Side-chain requirements for a minibinder against L-ectoine synthase

The site on bacterial L-ectoine synthase considered here poses a problem of mixed chemistry. Aromatic and aliphatic side chains lie among charged residues and loops, so a binder must cover nonpolar surface without stranding polar groups away from water. A helical minibinder of 76 residues was varied against this site, with each step made on the running best and compared with it. All structures and outcomes were predicted by computation, and none was tested in the laboratory.

The target sequence was: MIVRTVDDLKGTKRDMRTRNWSSLRFLHREDGMGFTLTDTVLEAGMDQVIWYKNHLEACYCLEGEGTIEELSSGAVYELKPGTLYALNNHDRHRLRVRMRTHLICVFNPALVGGEVHDAEGSYPSA

The starting binder was: HHRRVTRAEVRRLIRELKRVLAKVKARGGSGNDAYRAFQLQNLIDQLENLLENGQEGTEASQFIADQAEAAIRAFQ

This is the structural model for those sequences.
Amino acid sequence: MIVRTVDDLKGTKRDMRTRNWSSLRFLHREDGMGFTLTDTVLEAGMDQVIWYKNHLEACYCLEGEGTIEELSSGAVYELKPGTLYALNNHDRHRLRVRMRTHLICVFNPALVGGEVHDAEGSYPSA
Amino acid sequence: HHRRVTRAEVRRLIRELKRVLAKVKARGGSGNDAYRAFQLQNLIDQLENLLENGQEGTEASQFIADQAEAAIRAFQ
């Protein structure tokens, strides 16, 4: 059984953050659940293209307001409390938020905590 | 176990990652190059945030620095 709090993750390898967002990864591949669950915050005014090429991702919005754009089609969807989006084709997408937005995200397969390292052995020349 | 990364090391990594990112962008926008550019920019953004918040001495900072060094080596 695994029990972790937000405070357990802060400042560790499970705490990924930039000026515009933070992602606290409660589960990595080593934890054996088969998926990663994150507590994710997007700061007001964040506007970024995001792509998890090797993982499916679903996110549920607890608070906030913004949009998600599917870059392959140009389709744009509202992101508000109660919205779930699922990137079931490894979709490259653009997130724009007007206010601080709080998401719970799930990744399948689980993140290993060093995706750049893992991608090096398979760095695409294809 | 982790080691402490210095502010000077973080600044060096940012400079090197920006050089690599510029090379990737100059090759054009294939799907794999776009994904590489996203990964490199993500590392740059995380390192810049460490400097802005004075967090270069944490376990997180060493982990990000190790990833940055691996990414730089991969593109040489």

The first step, Q39I/L50R, altered the binder's second helix, where Q39 grazed target E115 and V116 and L50 had no stable contact. The pair appeared detrimental to predicted binding. The variant could not be placed reliably on the target, so no contacts explained the result, and neither mutation could be blamed individually.

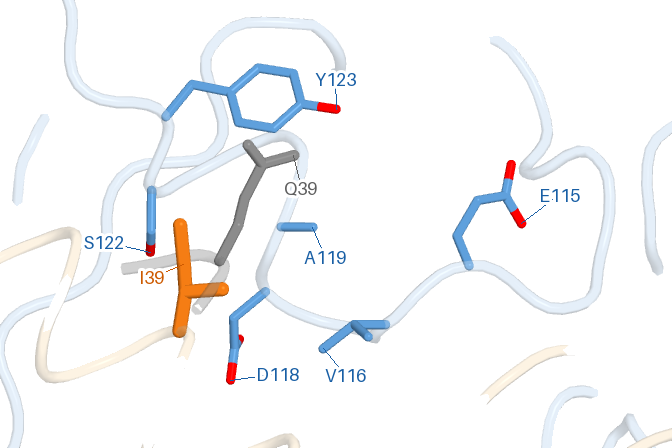
Q39I near target E115, V116 and A119, with the old side chain in gray, the new one in orange and target residues in blue. In every panel, a dashed line is a polar contact in that particular model; the text counts only contacts that most of the models share.

A34L/Q46R changed the same helix, in which A34 lightly touched target W51 and Q46 lay against target M16. The predicted affinity came out behind that of the starting design, which remained the running best. The binding geometry was again too uncertain to suggest a cause.

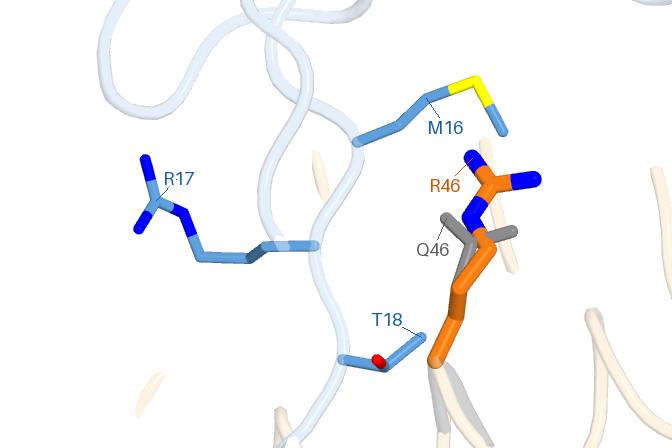
Q46R, overlaid on the earlier design's pose, beside target M16, R17 and T18.

N49Y replaced a second-helix asparagine that rested on target T18. Binding was expected to increase, and the variant became the running best. The tyrosine covered both target R17 and T18, probably helping because its ring offered a broad surface to the long arginine side chain. Elsewhere, binder Q39 gained a hydrogen bond to the backbone of target V116, while binder F38 lost contact with target W51.

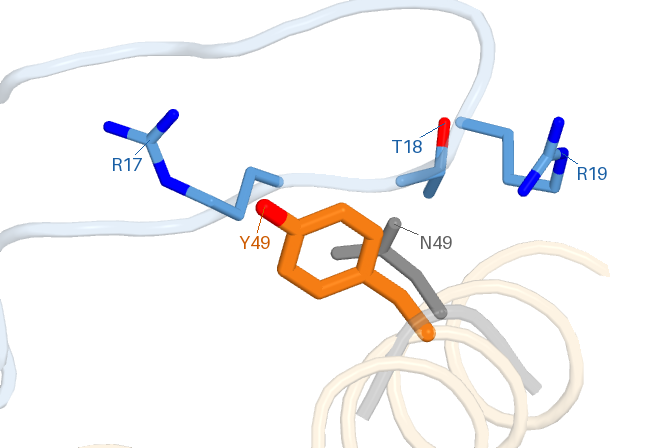
N49Y beside target R17, T18 and R19.

Q39I was then made alone, removing the glutamine that now bonded to the backbone of target V116. Following this mutation, the binder was predicted to bind more tightly, and I39 was carried forward. Isoleucine packed against target E115 and V116, suggesting that nonpolar contact served this patch better than the hydrogen bond had. Binder F38 also regained target W51, and binder N32 and A74 reached target S122 and E120, respectively.

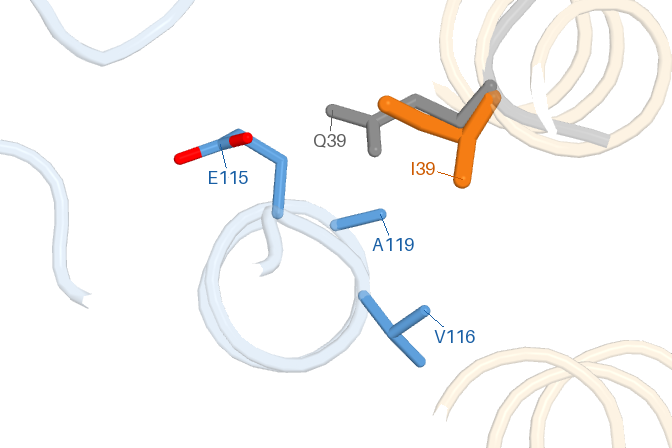
Q39I beside target E115, V116 and A119.

R36P exchanged a second-helix arginine that leaned on target Y123. The modelled interface was likely worse than that of the running best. Proline made no lasting contact, the binder shifted, and hydrogen bonds to target S122 and Q48 disappeared. Because proline lacks the amide hydrogen that a helix uses, distortion of the backbone was a plausible cause.

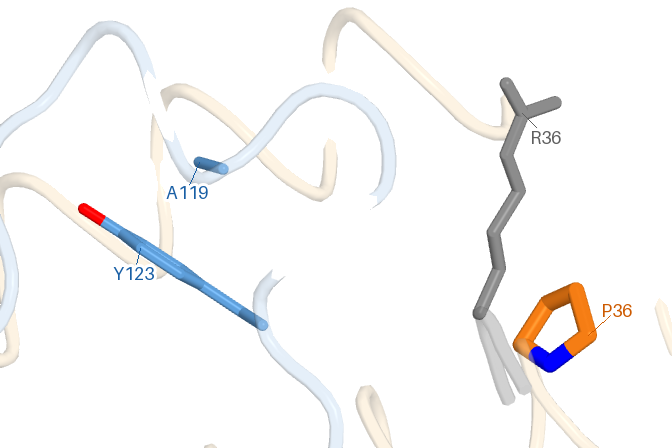
R36P near target A119 and Y123.

F38A/L43F changed two second-helix residues, of which F38 lay against target I50 and W51 and L43 only brushed target V116. Relative to the running best, the variant was predicted to bind worse. A38 no longer reached the target, whereas F43 settled against target V116. The new ring may have failed to compensate for the one removed, although the two effects were not separated.

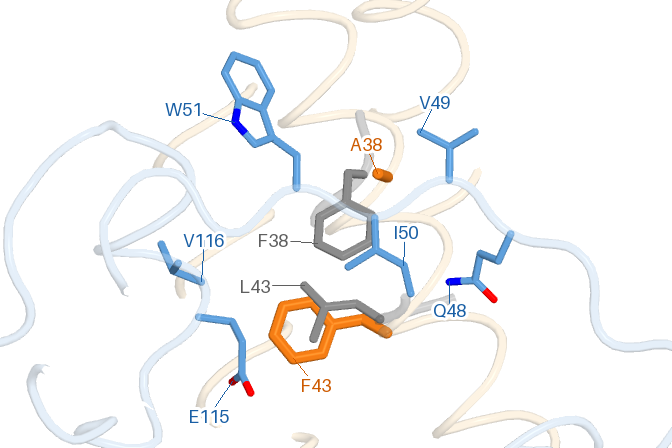
F38A/L43F with target I50, W51, E115 and V116.

N42H/F63H involved both contacting helices. Binder N42, in the second, formed a hydrogen bond to target Q48, and binder F63, in the third, covered target K13, M16 and G113. The pair appeared unfavorable for modelled binding. H42 traded the hydrogen bond for contact with target W21, while H63 bonded to the backbone of target G113 but left M16. Either loss could have been responsible.

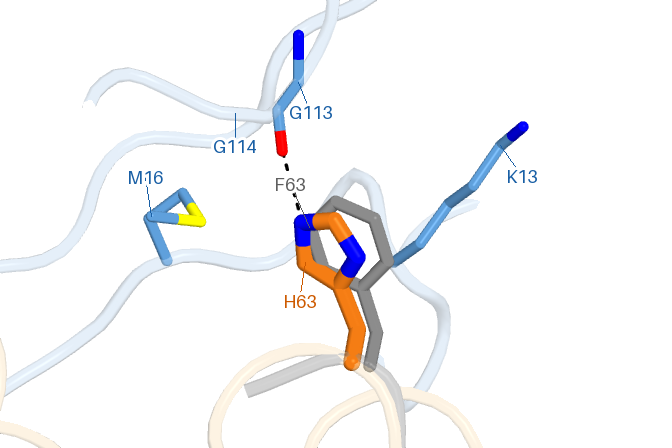
F63H among target K13, M16, G113 and G114.

E59D shortened a third-helix side chain that rested on target T12. Its computed affinity came out about even with the running best, and E59 was retained. Aspartate merely skimmed target G11, but binder A60 picked up contact with target T12, which may have offset the shorter reach.

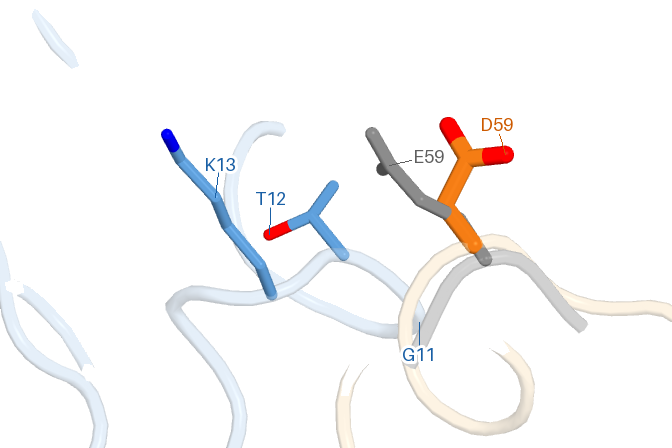
E59D beside target G11, T12 and K13.

A34I/L50R returned to the second helix, where A34 scarcely met target W51 and L50 still had no regular partner. Binding was expected to increase relative to the running best, and both mutations were kept. I34 packed against target W51 and R92. R50 formed a salt bridge with target D15, bonded to its backbone and lay along target R17, despite their like charges. Added nonpolar contact and charge pairing were both plausible contributors, and neither could be credited alone. The running best now contained both mutations from the first step, suggesting that their effect depended on the surrounding sequence.

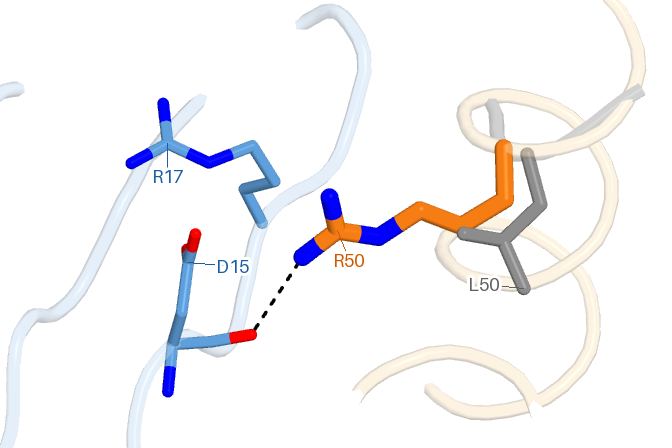
L50R beside target D15 and R17.

Y35I replaced a second-helix tyrosine that touched target W51, K53, D118 and A119 and formed a hydrogen bond to D118. Following the mutation, the binder was predicted to hold the target less tightly. Isoleucine kept only W51 and K53, and binder I34 and F38 both lost contact with target W51. A side chain branched at the β-carbon may have fitted this helical position poorly and disturbed its neighbours.

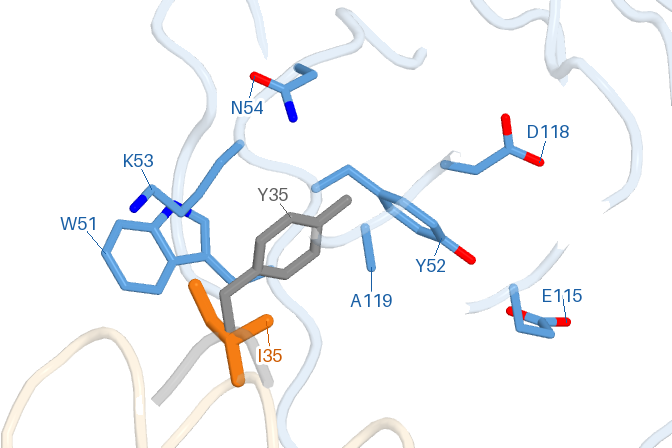
Y35I among target W51, K53, D118 and A119.

A60T enlarged a third-helix alanine that sat against target G11 and T12, its own backbone hydrogen-bonded to that of G11. The predicted interface was far worse than that of the running best. Threonine bonded to the backbone of both target residues, but the direct link between main chains was lost, as was the salt bridge from binder R50 to target D15. The added bulk probably prevented a close approach to the loop.

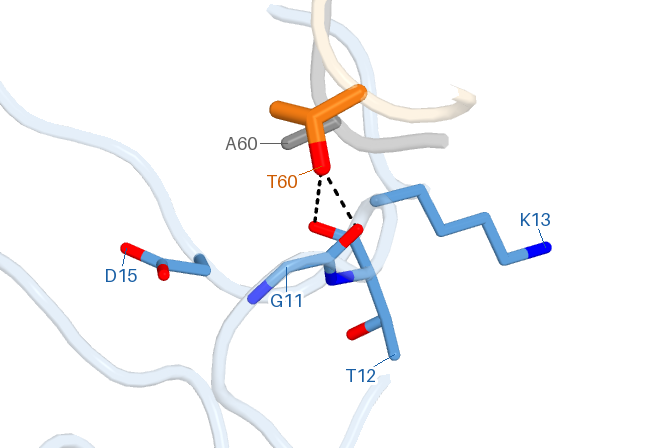
A60T beside target G11, T12, K13 and D15.

R50D/A60H altered the same alanine against target G11 and T12, together with the arginine paired with target D15. Relative to the running best, the variant was predicted to bind far worse. D50 had no persistent contact, and H60 bonded to the backbone of target T12 and D15 in place of G11. Placing an acid near target D15 and crowding the loop were both likely penalties, the latter consistent with A60T.

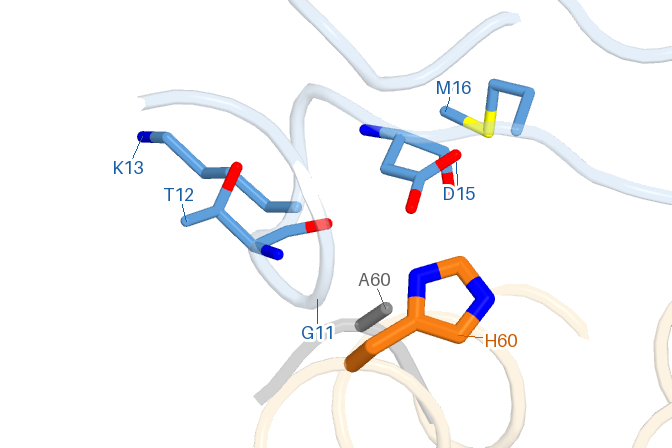
A60H near target G11, T12, D15 and M16.

D66T changed a third-helix residue with no sustained target contact. It appeared inconsequential for predicted binding and was not carried forward. Threonine likewise found no partner, which probably explained the indifference, although binder A60 lost its contact with target T12.

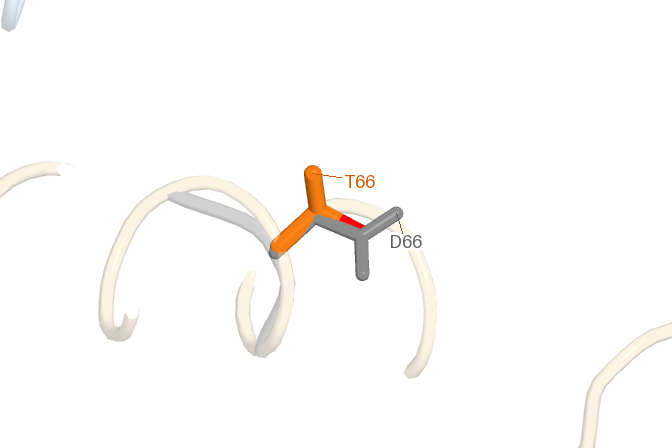
D66T, with no target residue close enough to be drawn.

Y35Q again replaced the tyrosine that spanned target W51, K53, D118 and A119. The computed affinity came out roughly even with the running best, which kept Y35. Glutamine touched only target K53 and A119, and binder F38 lost target W51 and Y52. Neither the ring nor its hydrogen bond to target D118 therefore seemed essential.

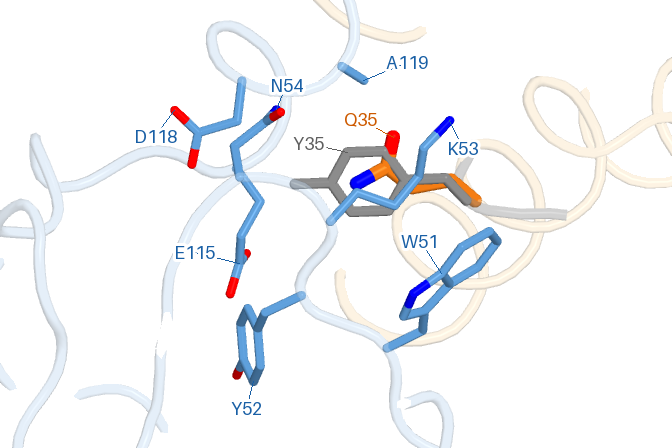
Y35Q among target W51, K53, D118 and A119.

Y35V put valine in place of the same tyrosine, with the same starting contacts. Binding was expected to decrease relative to the running best. Valine touched target W51, K53 and A119, while binder F38, A71 and F75 lost target W51, V116 and A119, respectively. Since valine and isoleucine are β-branched and glutamine and tyrosine are not, shape near the backbone offered the most consistent explanation for this position.

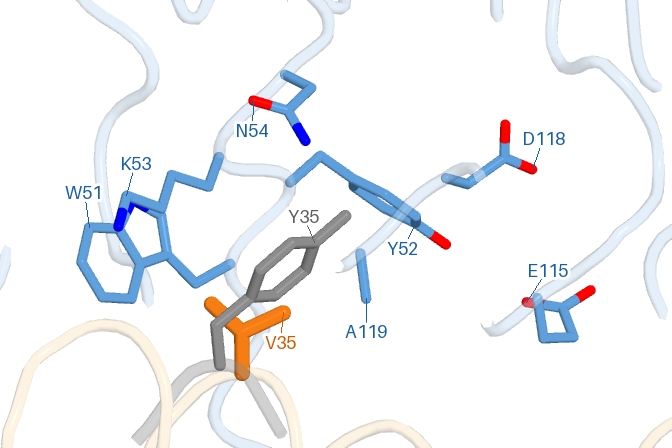
Y35V among target W51, K53, D118 and A119.

I64Y replaced a third-helix isoleucine that lay against target M16. Following this mutation, the binder was predicted to bind about as tightly as the running best, and I64 stayed. Tyrosine preserved the contact and added a hydrogen bond to the backbone of target K13. Target M16 meanwhile lost binder F63 and gained binder N42, so the interface may simply have rearranged without net benefit.

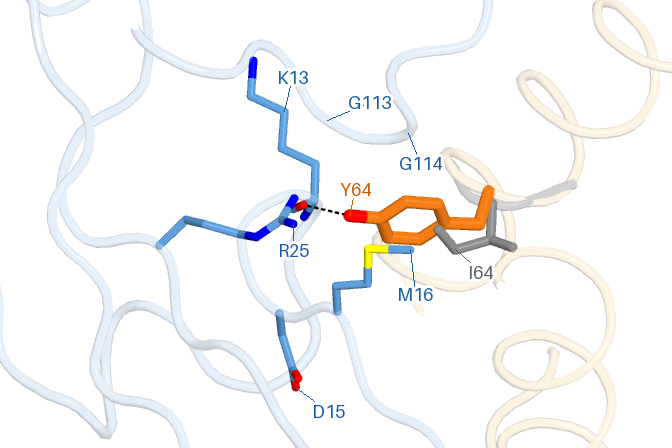
I64Y near target K13, D15 and M16.

F38E/Q67S changed the second-helix ring that met target I50, W51 and Y52 and a third-helix glutamine that rested on target G114 and V116. The modelled interface was likely equal to that of the running best, and the pair was not adopted. E38 formed a salt bridge with target R92, while S67 only grazed the glutamine's former partners. The charge pair may have made up for lost packing, an option unavailable to alanine at position 38, although neither substitution there was examined alone.

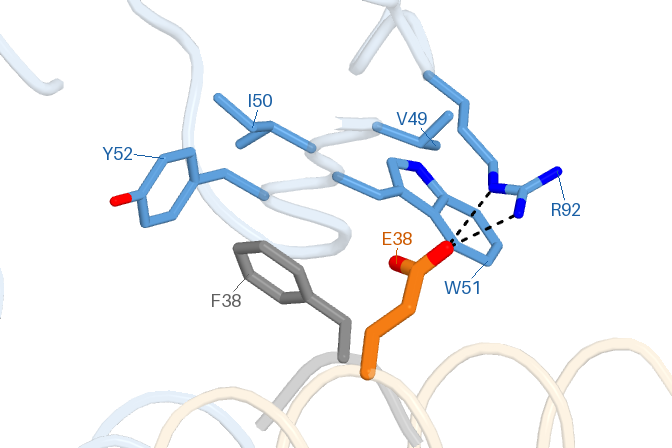
F38E beside target I50, W51, Y52 and R92.

The best design overall was A34I/Q39I/N49Y/L50R. It was predicted to bind far better than the starting design, and its interface was modelled with confidence.

Its sequence was: HHRRVTRAEVRRLIRELKRVLAKVKARGGSGNDIYRAFILQNLIDQLEYRLENGQEGTEASQFIADQAEAAIRAFQ

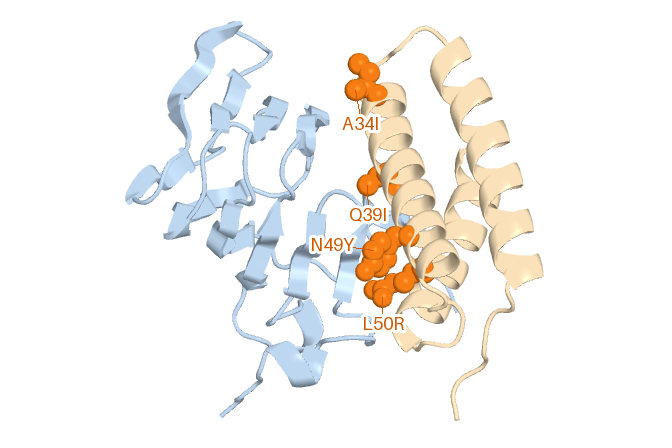
The whole final complex, with the target in pale blue, the binder in pale orange and the side chains that differ from the start as orange spheres.

Taken together, the predictions favored an interface carried by the binder's second and third helices. On the second, the clearest preferences were for isoleucine at 39 against target V116 and tyrosine at 49 across target R17 and T18. Isoleucine at 34, against target W51 and R92, and arginine at 50, paired with target D15, were favored jointly. Binder position 35 suited tyrosine or glutamine. Position 38 seemed to need a side chain that engaged the target, either phenylalanine on target I50, W51 and Y52 or possibly glutamate reaching target R92.

On the third helix, the predictions strongly favored the small alanine at 60, where the binder backbone met target G11. They also supported keeping binder F63 near target M16 together with binder N42 on target Q48, whereas the mutations tried at binder positions 59, 64 and 66 made little difference. The features to avoid were bulk at 60, β-branching at 35, proline at 36 and probably an acid at 50. New hydrogen bonds to the target backbone did not by themselves ensure better predicted binding, which gained most consistently when side chains extended their packing and left the close fit at the target loop intact.